Scientist: The target is the CYTH domain-containing protein from Erysipelotrichia bacterium: MKQQLELEFKTLVSKEQFDKITELYHPLLFLKQHNYYYKSSTSHQSFRIRVKDEKKIFTLKKRNADQILEYEKDFAGFFYDDIEIQNILNKFNLFPPFHLQGELITYRAIVEDDRAELCFDINCYNNLIDYEIEYEMKKDHDGLSVFKAILSKVGIKYVPSYGSKHKRCVTTKK

The starting minibinder is: MKLTLEQKKILATQFLVEYAEDDLEDYFNSFKIVFKSFDVTSKEEKKAIAKAAADYFGIEDYDELLELVLSY

Here is the predicted structure of the unmutated complex.
Amino acid sequence: MKQQLELEFKTLVSKEQFDKITELYHPLLFLKQHNYYYKSSTSHQSFRIRVKDEKKIFTLKKRNADQILEYEKDFAGFFYDDIEIQNILNKFNLFPPFHLQGELITYRAIVEDDRAELCFDINCYNNLIDYEIEYEMKKDHDGLSVFKAILSKVGIKYVPSYGSKHKRCVTTKK
Amino acid sequence: MKLTLEQKKILATQFLVEYAEDDLEDYFNSFKIVFKSFDVTSKEEKKAIAKAAADYFGIEDYDELLELVLSY
């Protein structure tokens, strides 16, 4: 598995703003992703189990001195019974017991062309709901200007949302 | 992928929020990854990116961080 940095711009919006912009792209299909964030008692390193359409996906992102590595594996059953996942966890000294840090449900709709994915996210965690719009680049272009132009169609001002869904989920007080 | 300076500033800040711990060496190590990933080689670009991130975090030892970033 090999990590490349995602090139995406994102903003948190109000429910009213979210409803306005999603109406421009009607109809949208929102699909559920159920995220479970774990850590081991032996490390600060976390990993994610995502359930999407009953498929389970393990993801671990690790920073070393000069790059970010992402390990991703589809699996069945319990994640620690998968030998490849166990080998990844052992490589980074992540051993049982594992503790659930947080739980996040995202309902995502995607509008896509050859240059980018425009994602409309409804995030549910810690008895909170937030609304997020993401623009993920697939080809070289001035994606930030395009994203700002899209948002301006309904009067949304771009304000960078720097924190990940994971970070908000595990750091927000209940 | 070729990025504008504004895009590099935003993505760098986003990366530091996700991965940097709250100390100077860790901020510097995170900038090394960003500069490598976005092919940032000029001192002018490095300074602009570091300043944008420092402003967001309210880093009090900004001058020390800049010296480290520019010496890399």

Colleague: Every structure and outcome here comes from a prediction model, with nothing measured in a lab.

Scientist: What does Y19N/S30E/E60D do to the binder?

Colleague: It scores below the starting design, which remains the current lead. Tyr19, in helix 1, rests against the target's Arg63 and Ile68; Asn19 gives up that packing and has only a backbone hydrogen bond to Arg63. Glu30, in helix 2, gains a salt bridge to Arg63, while the binder's Ile33 loses touch with it. Loop position 60 stays clear of the target. Lost packing may outweigh the new charge pair, but the three effects cannot be separated.

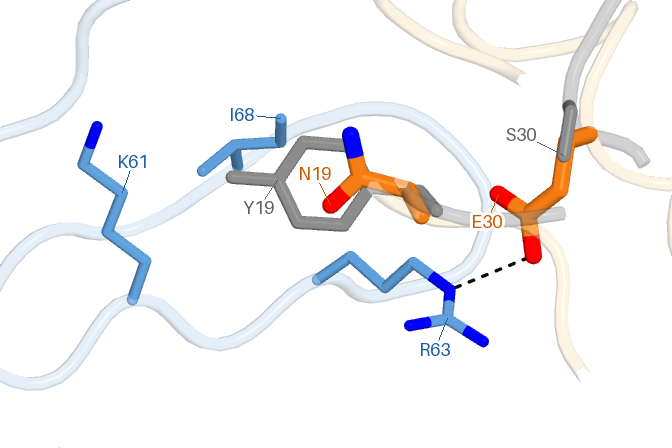
Y19N and S30E near the target's Lys61, Arg63 and Ile68, with old side chains gray, new ones orange and target residues blue. Each close-up shows one of several predicted models, with close polar atoms joined by dashes; the text goes by what most predictions agree on, which may be fewer bonds.

Scientist: And Q14E, in helix 1?

Colleague: That is predicted to be very damaging, so the lead stands. Gln14 hydrogen-bonds to the backbone of the target's Glu8 and leans on its Lys10. With glutamate, the binder has no reliable placement. Glutamine's amide can donate a hydrogen bond and a carboxylate cannot, which may be the difficulty.

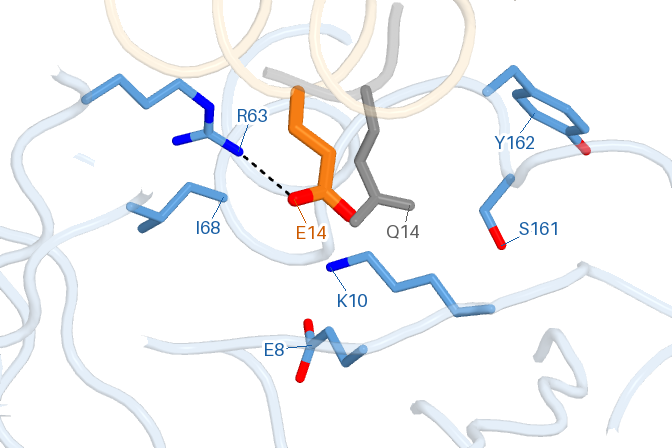
Q14E with the target's Glu8, Lys10 and Tyr162.

Scientist: How does N29D fare in helix 2?

Colleague: It is predicted to be tolerated, with no real change, and is not kept. Asn29 only grazes the target's Arg63 and Ala65. Asp29 settles against Ala65, and the binder's Tyr19 gains a backbone hydrogen bond to Arg63, but the new charge finds no salt bridge.

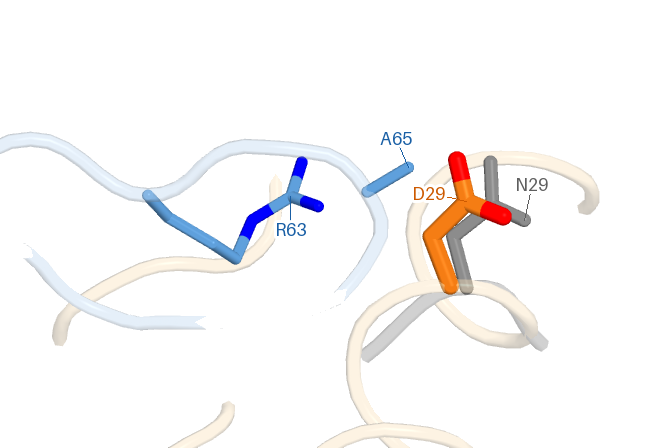
N29D beside the target's Arg63 and Ala65.

Scientist: What about T13I, in helix 1?

Colleague: The variant is predicted to bind far more weakly and is dropped. Thr13 lies against the target's Tyr162. Isoleucine might seem a natural partner for that ring, yet the complex becomes too uncertain to read. Perhaps the site needs threonine's smaller size or its hydroxyl.

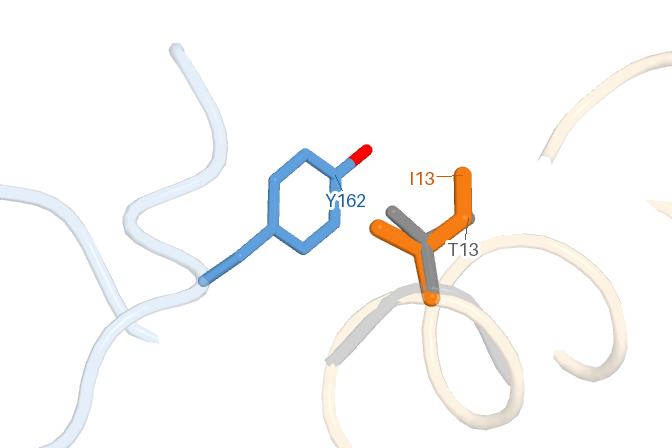
T13I overlaid on the earlier design's pose, next to the target's Tyr162.

Scientist: What happens with Q7E/Y19F/D26S?

Colleague: Together they are predicted to destabilize the complex severely, and none is kept. In helix 1, Gln7 touches the target's Phe9 and Leu144 and hydrogen-bonds to its Asp142, while Tyr19 covers its Arg63 and Ile68. Asp26, in helix 2, forms a salt bridge with Arg63. The variant has no dependable pose, and this step cannot assign the blame.

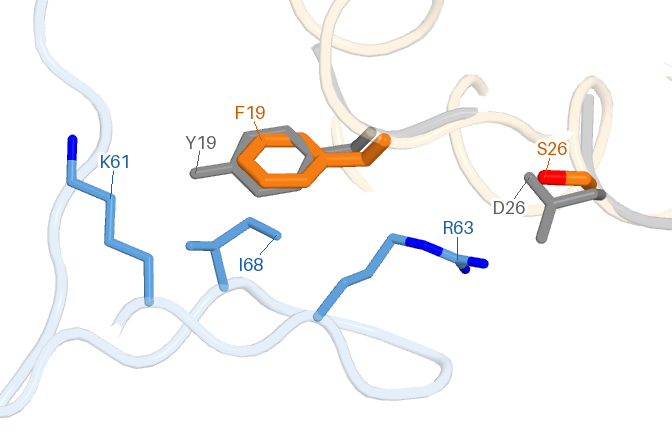
Y19F and D26S overlaid on the earlier design's pose, near the target's Lys61, Arg63 and Ile68.

Scientist: And T13R?

Colleague: It scores far below the current lead and is discarded. Arginine can stack on aromatic rings, but putting it where Thr13 meets the target's Tyr162 leaves no convincing complex. A greasy replacement and a charged one have now both lost, and both are larger than threonine, so I suspect space is limited.

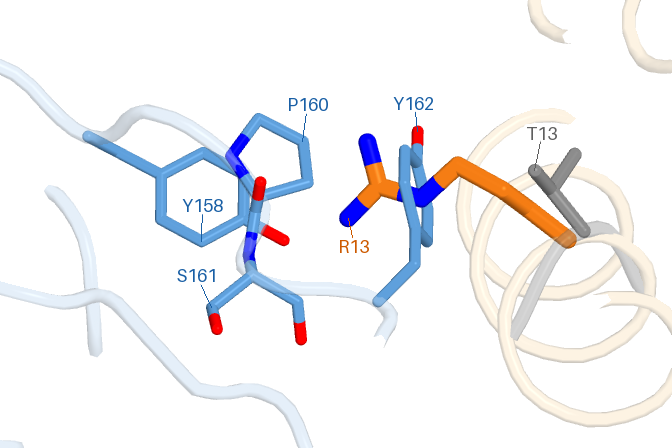
T13R overlaid on the earlier design's pose, with the target's Tyr158, Pro160, Ser161 and Tyr162.

Scientist: What comes of Q7E/S71A?

Colleague: This design is predicted to bind more tightly and becomes the current lead. Glu7 keeps glutamine's packing on the target's Phe9 and Leu144, and trades the hydrogen bond to Asp142 for bonds to the backbone of Gly143 and Leu144. Those residues begin a target helix, where free backbone NH groups typically welcome a carboxylate, which may offset the like charge of Asp142. Position 71, in helix 4, makes no lasting contact either way. Glu7 is the likelier cause, though it is not isolated.

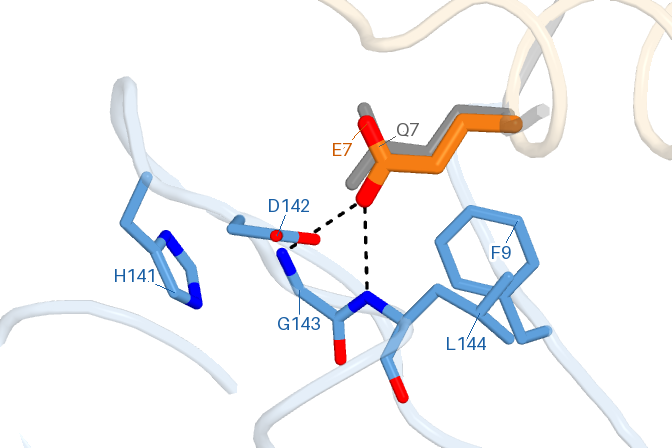
Q7E among the target's Phe9, Asp142, Gly143 and Leu144.

Scientist: What does Y19F do by itself?

Colleague: It is predicted to be strongly damaging, and Tyr19 stays. Phe19 still meets the target's Arg63 and Ile68, and adds Lys61. At the binder's N-terminus, Met1 loses the target's Lys139, and Lys2 loses its backbone hydrogen bond to Asp140. The local contacts do not explain why removing a hydroxyl costs so much.

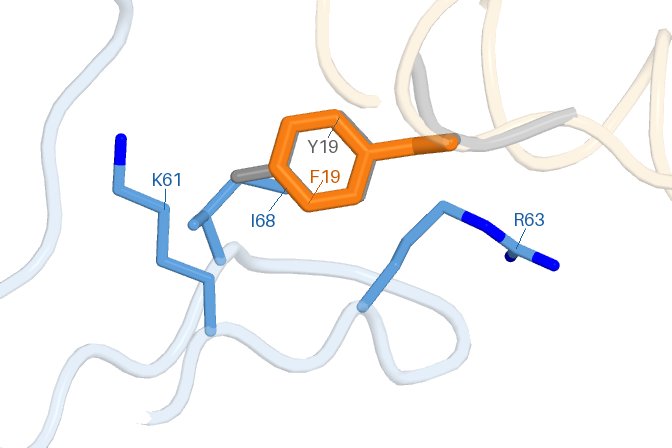
Y19F against the target's Lys61, Arg63 and Ile68.

Scientist: And D26S by itself?

Colleague: It is predicted to destabilize the complex greatly, so the lead is unchanged. Serine removes the charge that pairs Asp26 with the target's Arg63, and no trustworthy pose remains. That suggests this design depends on an acidic partner for the arginine.

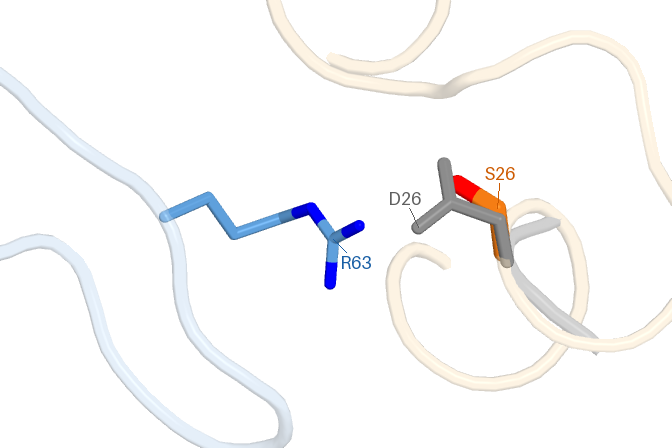
D26S overlaid on the earlier design's pose, beside the target's Arg63.

Scientist: How about V17N/Y19F?

Colleague: The pair scores about level with the current lead and is not adopted. Val17, in helix 1, simply rests on the target's Tyr162, whereas Asn17 hydrogen-bonds to that residue's backbone. Phe19 makes the same contacts as when introduced alone, and the binder's Glu7 now also touches the target's Asp142. Since Y19F alone loses heavily on this lead, V17N appears to compensate, plausibly through its new bond.

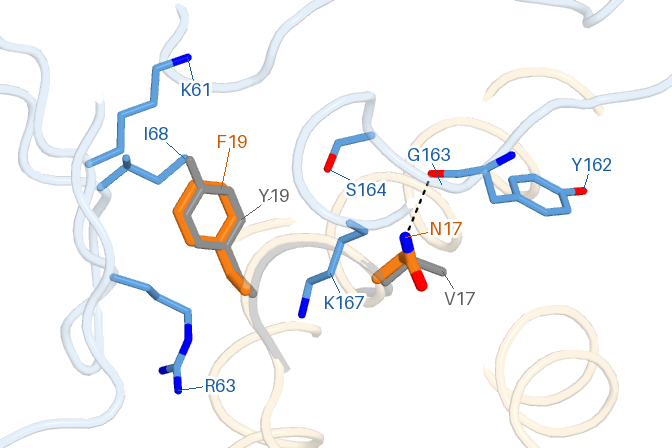
V17N and Y19F with the target's Arg63, Ile68, Tyr162 and Lys167.

Scientist: What is the result of V17N/D26S/N29D?

Colleague: The combination is predicted to be advantageous and becomes the current lead. Asn17 bonds to the backbone of the target's Tyr162 and also has a backbone hydrogen bond with its Lys167. Ser26 hydrogen-bonds to the target's Arg63, and Asp29 takes over the salt bridge while still touching Ala65. The binder's Tyr19 gains a backbone bond to Arg63, though its Gln14 slips off the target's Lys10.

Scientist: Why would D26S be acceptable now?

Colleague: Probably because the charge moves along helix 2, so the target's Arg63 keeps an acidic partner. How the gain divides among the three substitutions is unknown.

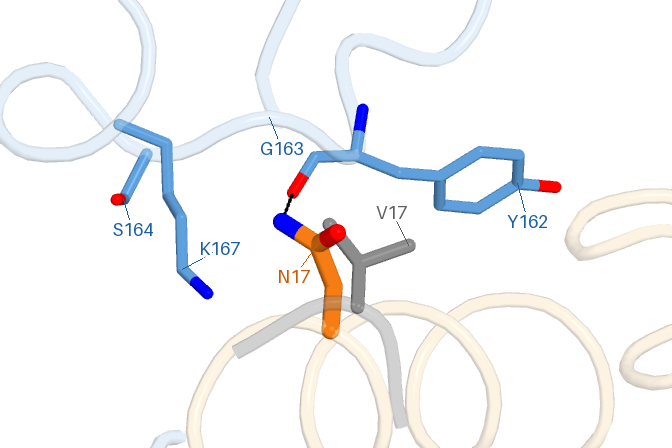
V17N near the target's Tyr162, Gly163, Ser164 and Lys167.

Scientist: What about K2Y/S37L?

Colleague: That variant is predicted to bind much more weakly and is set aside. Lys2, in the opening loop, has a backbone hydrogen bond to the target's Asp140, and Ser37, in helix 2, sits against its Leu5. With both replaced, the binder's position is unresolved. Leucine may crowd Leu5, or tyrosine may disturb the loop.

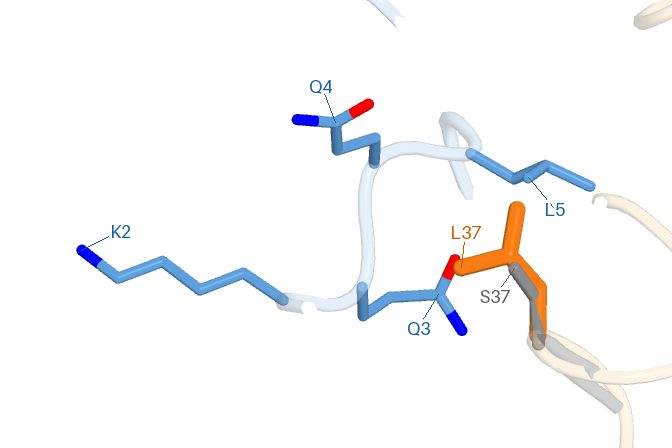
S37L overlaid on the earlier design's pose, near the target's Gln3, Gln4 and Leu5.

Scientist: And Y19F/S30T/S37G?

Colleague: These are predicted to be tolerated, scoring much like the current lead, which stays. Phe19 preserves tyrosine's packing on the target's Lys61, Arg63 and Ile68, along with the backbone bond to Arg63. Thr30 hydrogen-bonds to Arg63, which serine only brushed. Gly37 nearly loses the target's Leu5, and the binder's Glu18 comes close to the like charge of the target's Glu6. Gains and losses may cancel.

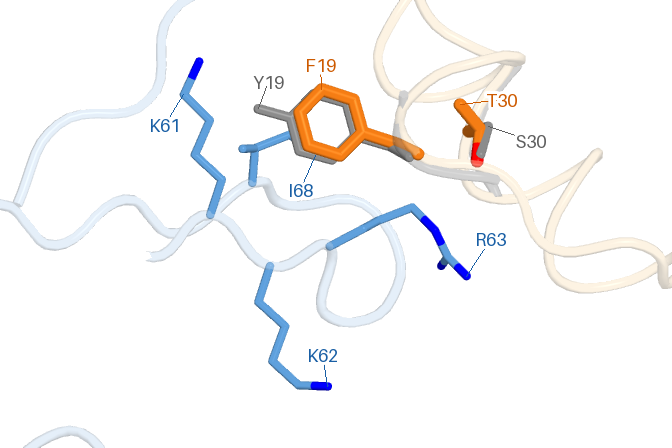
Y19F and S30T around the target's Lys61, Arg63 and Ile68.

Scientist: What does Y19F alone do on this lead?

Colleague: It scores far below the lead and is not kept. The ring still lies on the target's Lys61, Arg63 and Ile68, but the backbone bond to Arg63 disappears. That is an incomplete explanation, since Y19F also loses on an earlier lead lacking that bond. The comparison does imply that S30T, S37G or both compensate in the previous step.

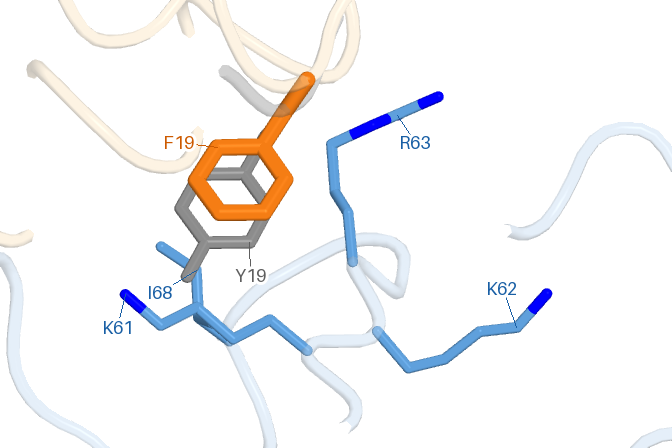
Y19F beside the target's Lys61, Lys62, Arg63 and Ile68.

Scientist: How does K9Q fare in helix 1?

Colleague: It is predicted to stabilize the complex, and this design becomes the current lead. Neither lysine nor glutamine here has a persistent contact with the target, although the binder's Gln14 regains the target's Lys10. The effect is presumably indirect, and the contacts do not reveal how it arises.

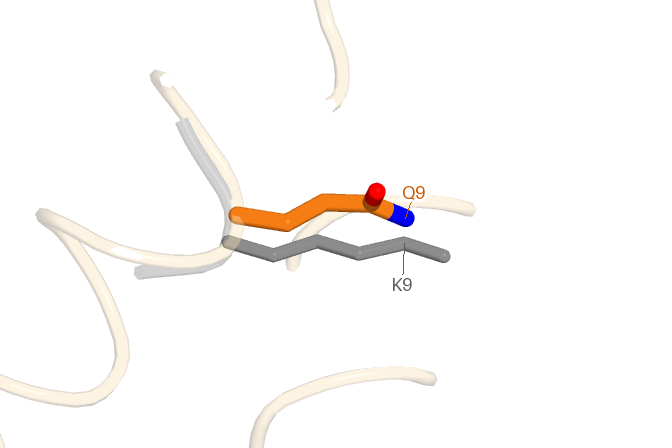
K9Q, with no target residue close enough to be drawn.

Scientist: What happens with E7M/E18N/D29N?

Colleague: The set is predicted to be highly damaging, so the lead holds. It removes three carboxylates: Glu7, bonded to the backbone of the target's Gly143 and Leu144; Glu18, in helix 1, bonded to its Ser164; and Asp29, paired with its Arg63. The binder shifts, and none of the replacements holds a contact. Its Gln14, Lys32 and Ile33 also lose the target's Lys10, Asp66 and Ile68, respectively. The acids probably help fix the pose, though their separate shares are unclear.

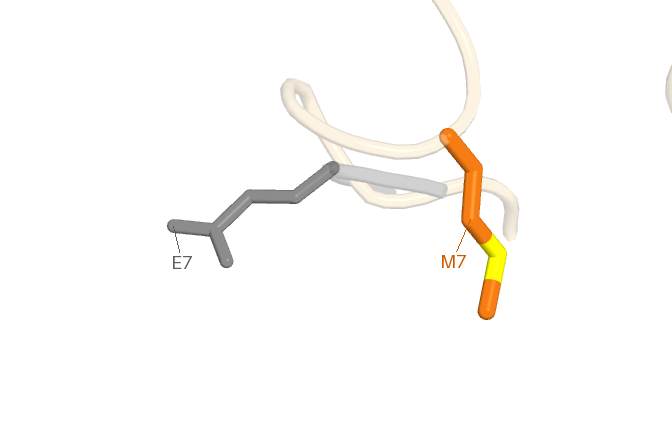
E7M with the old binder laid onto the new pose, and no target residue close enough to be drawn.

Scientist: And L11E/Y19W?

Colleague: Predicted binding is far weaker, and neither is retained. Leu11, in helix 1, nestles against the target's Leu7 and Phe9. Glu11 stays there and bonds to the backbone of the target's Glu8, but brings a charge onto a hydrophobic patch. Trp19 keeps tyrosine's contacts and adds the target's Lys61 and Lys62. Other contacts appear too, yet the binder's Asp29, Lys32 and Ile33 lose the target's Ala65, Asp66 and Ile68, respectively. Either burying the charge or accommodating the larger ring could be costly.

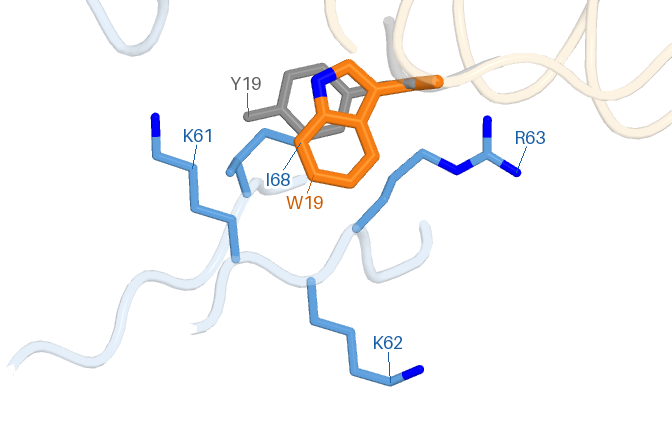
Y19W against the target's Lys61, Lys62, Arg63 and Ile68.

Scientist: What does F15Y/D29E/K36M do?

Colleague: It scores below the current lead and is not carried forward. Tyr15, in helix 1, touches the target's Leu5 and Ile68 just as phenylalanine does. Met36, in helix 2, gains a contact with the target's Asp66, but the longer Glu29 loses the salt bridge to Arg63 and only skims Ala65. The binder's Tyr19 also loses its backbone bond to Arg63, and its Lys32 and Ile33 let go of Asp66 and Ile68. The broken salt bridge is a plausible but unproven cause.

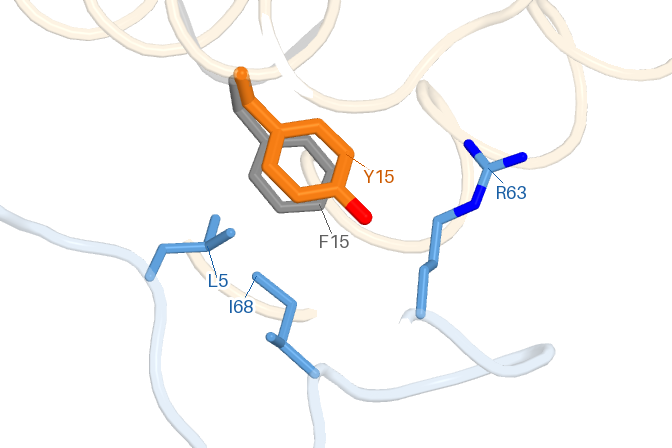
F15Y near the target's Leu5, Arg63 and Ile68.

Scientist: Which design comes out best overall?

Colleague: The one carrying Q7E/K9Q/V17N/D26S/N29D/S71A, which scores far above the start and has a confidently predicted interface: MKLTLEEKQILATQFLNEYAEDDLESYFDSFKIVFKSFDVTSKEEKKAIAKAAADYFGIEDYDELLELVLAY

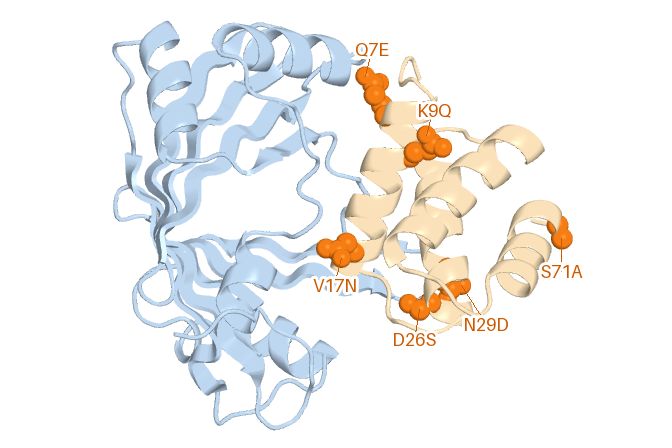
The whole final complex, with the target pale blue, the binder pale orange and side chains that differ from the start as orange spheres.

Scientist: So what does this target want from a binder?

Colleague: The predictions favor hydrophobic packing held in place by well-positioned polar groups. The binder's Ile10, Leu11, Phe15 and Phe38 cover the target's Leu5, Leu7, Phe9 and Leu144. Along helix 1, the best design has Glu7 for the backbone of the target's Gly143 and Leu144, neutral Gln14 for that of Glu8, and Glu18 for Ser164. Beside the target's Tyr162, the predictions favor small Thr13 and hydrogen-bonding Asn17.

The target's Arg63 appears to need an aspartate, at binder position 26 or at 29 supported by Ser26, with the binder's Tyr19 and Ile33 packing on Arg63 and Ile68. Away from the interface, neutral Gln9 is preferred to lysine.

The predictions argue against larger side chains at binder position 13, glutamate at 14, phenylalanine at 19 without compensation, and leaving Arg63 with no acidic partner. Glutamate at 11 or 29, tryptophan at 19 and bulk at 37 are also suspect, though each appears only alongside other substitutions.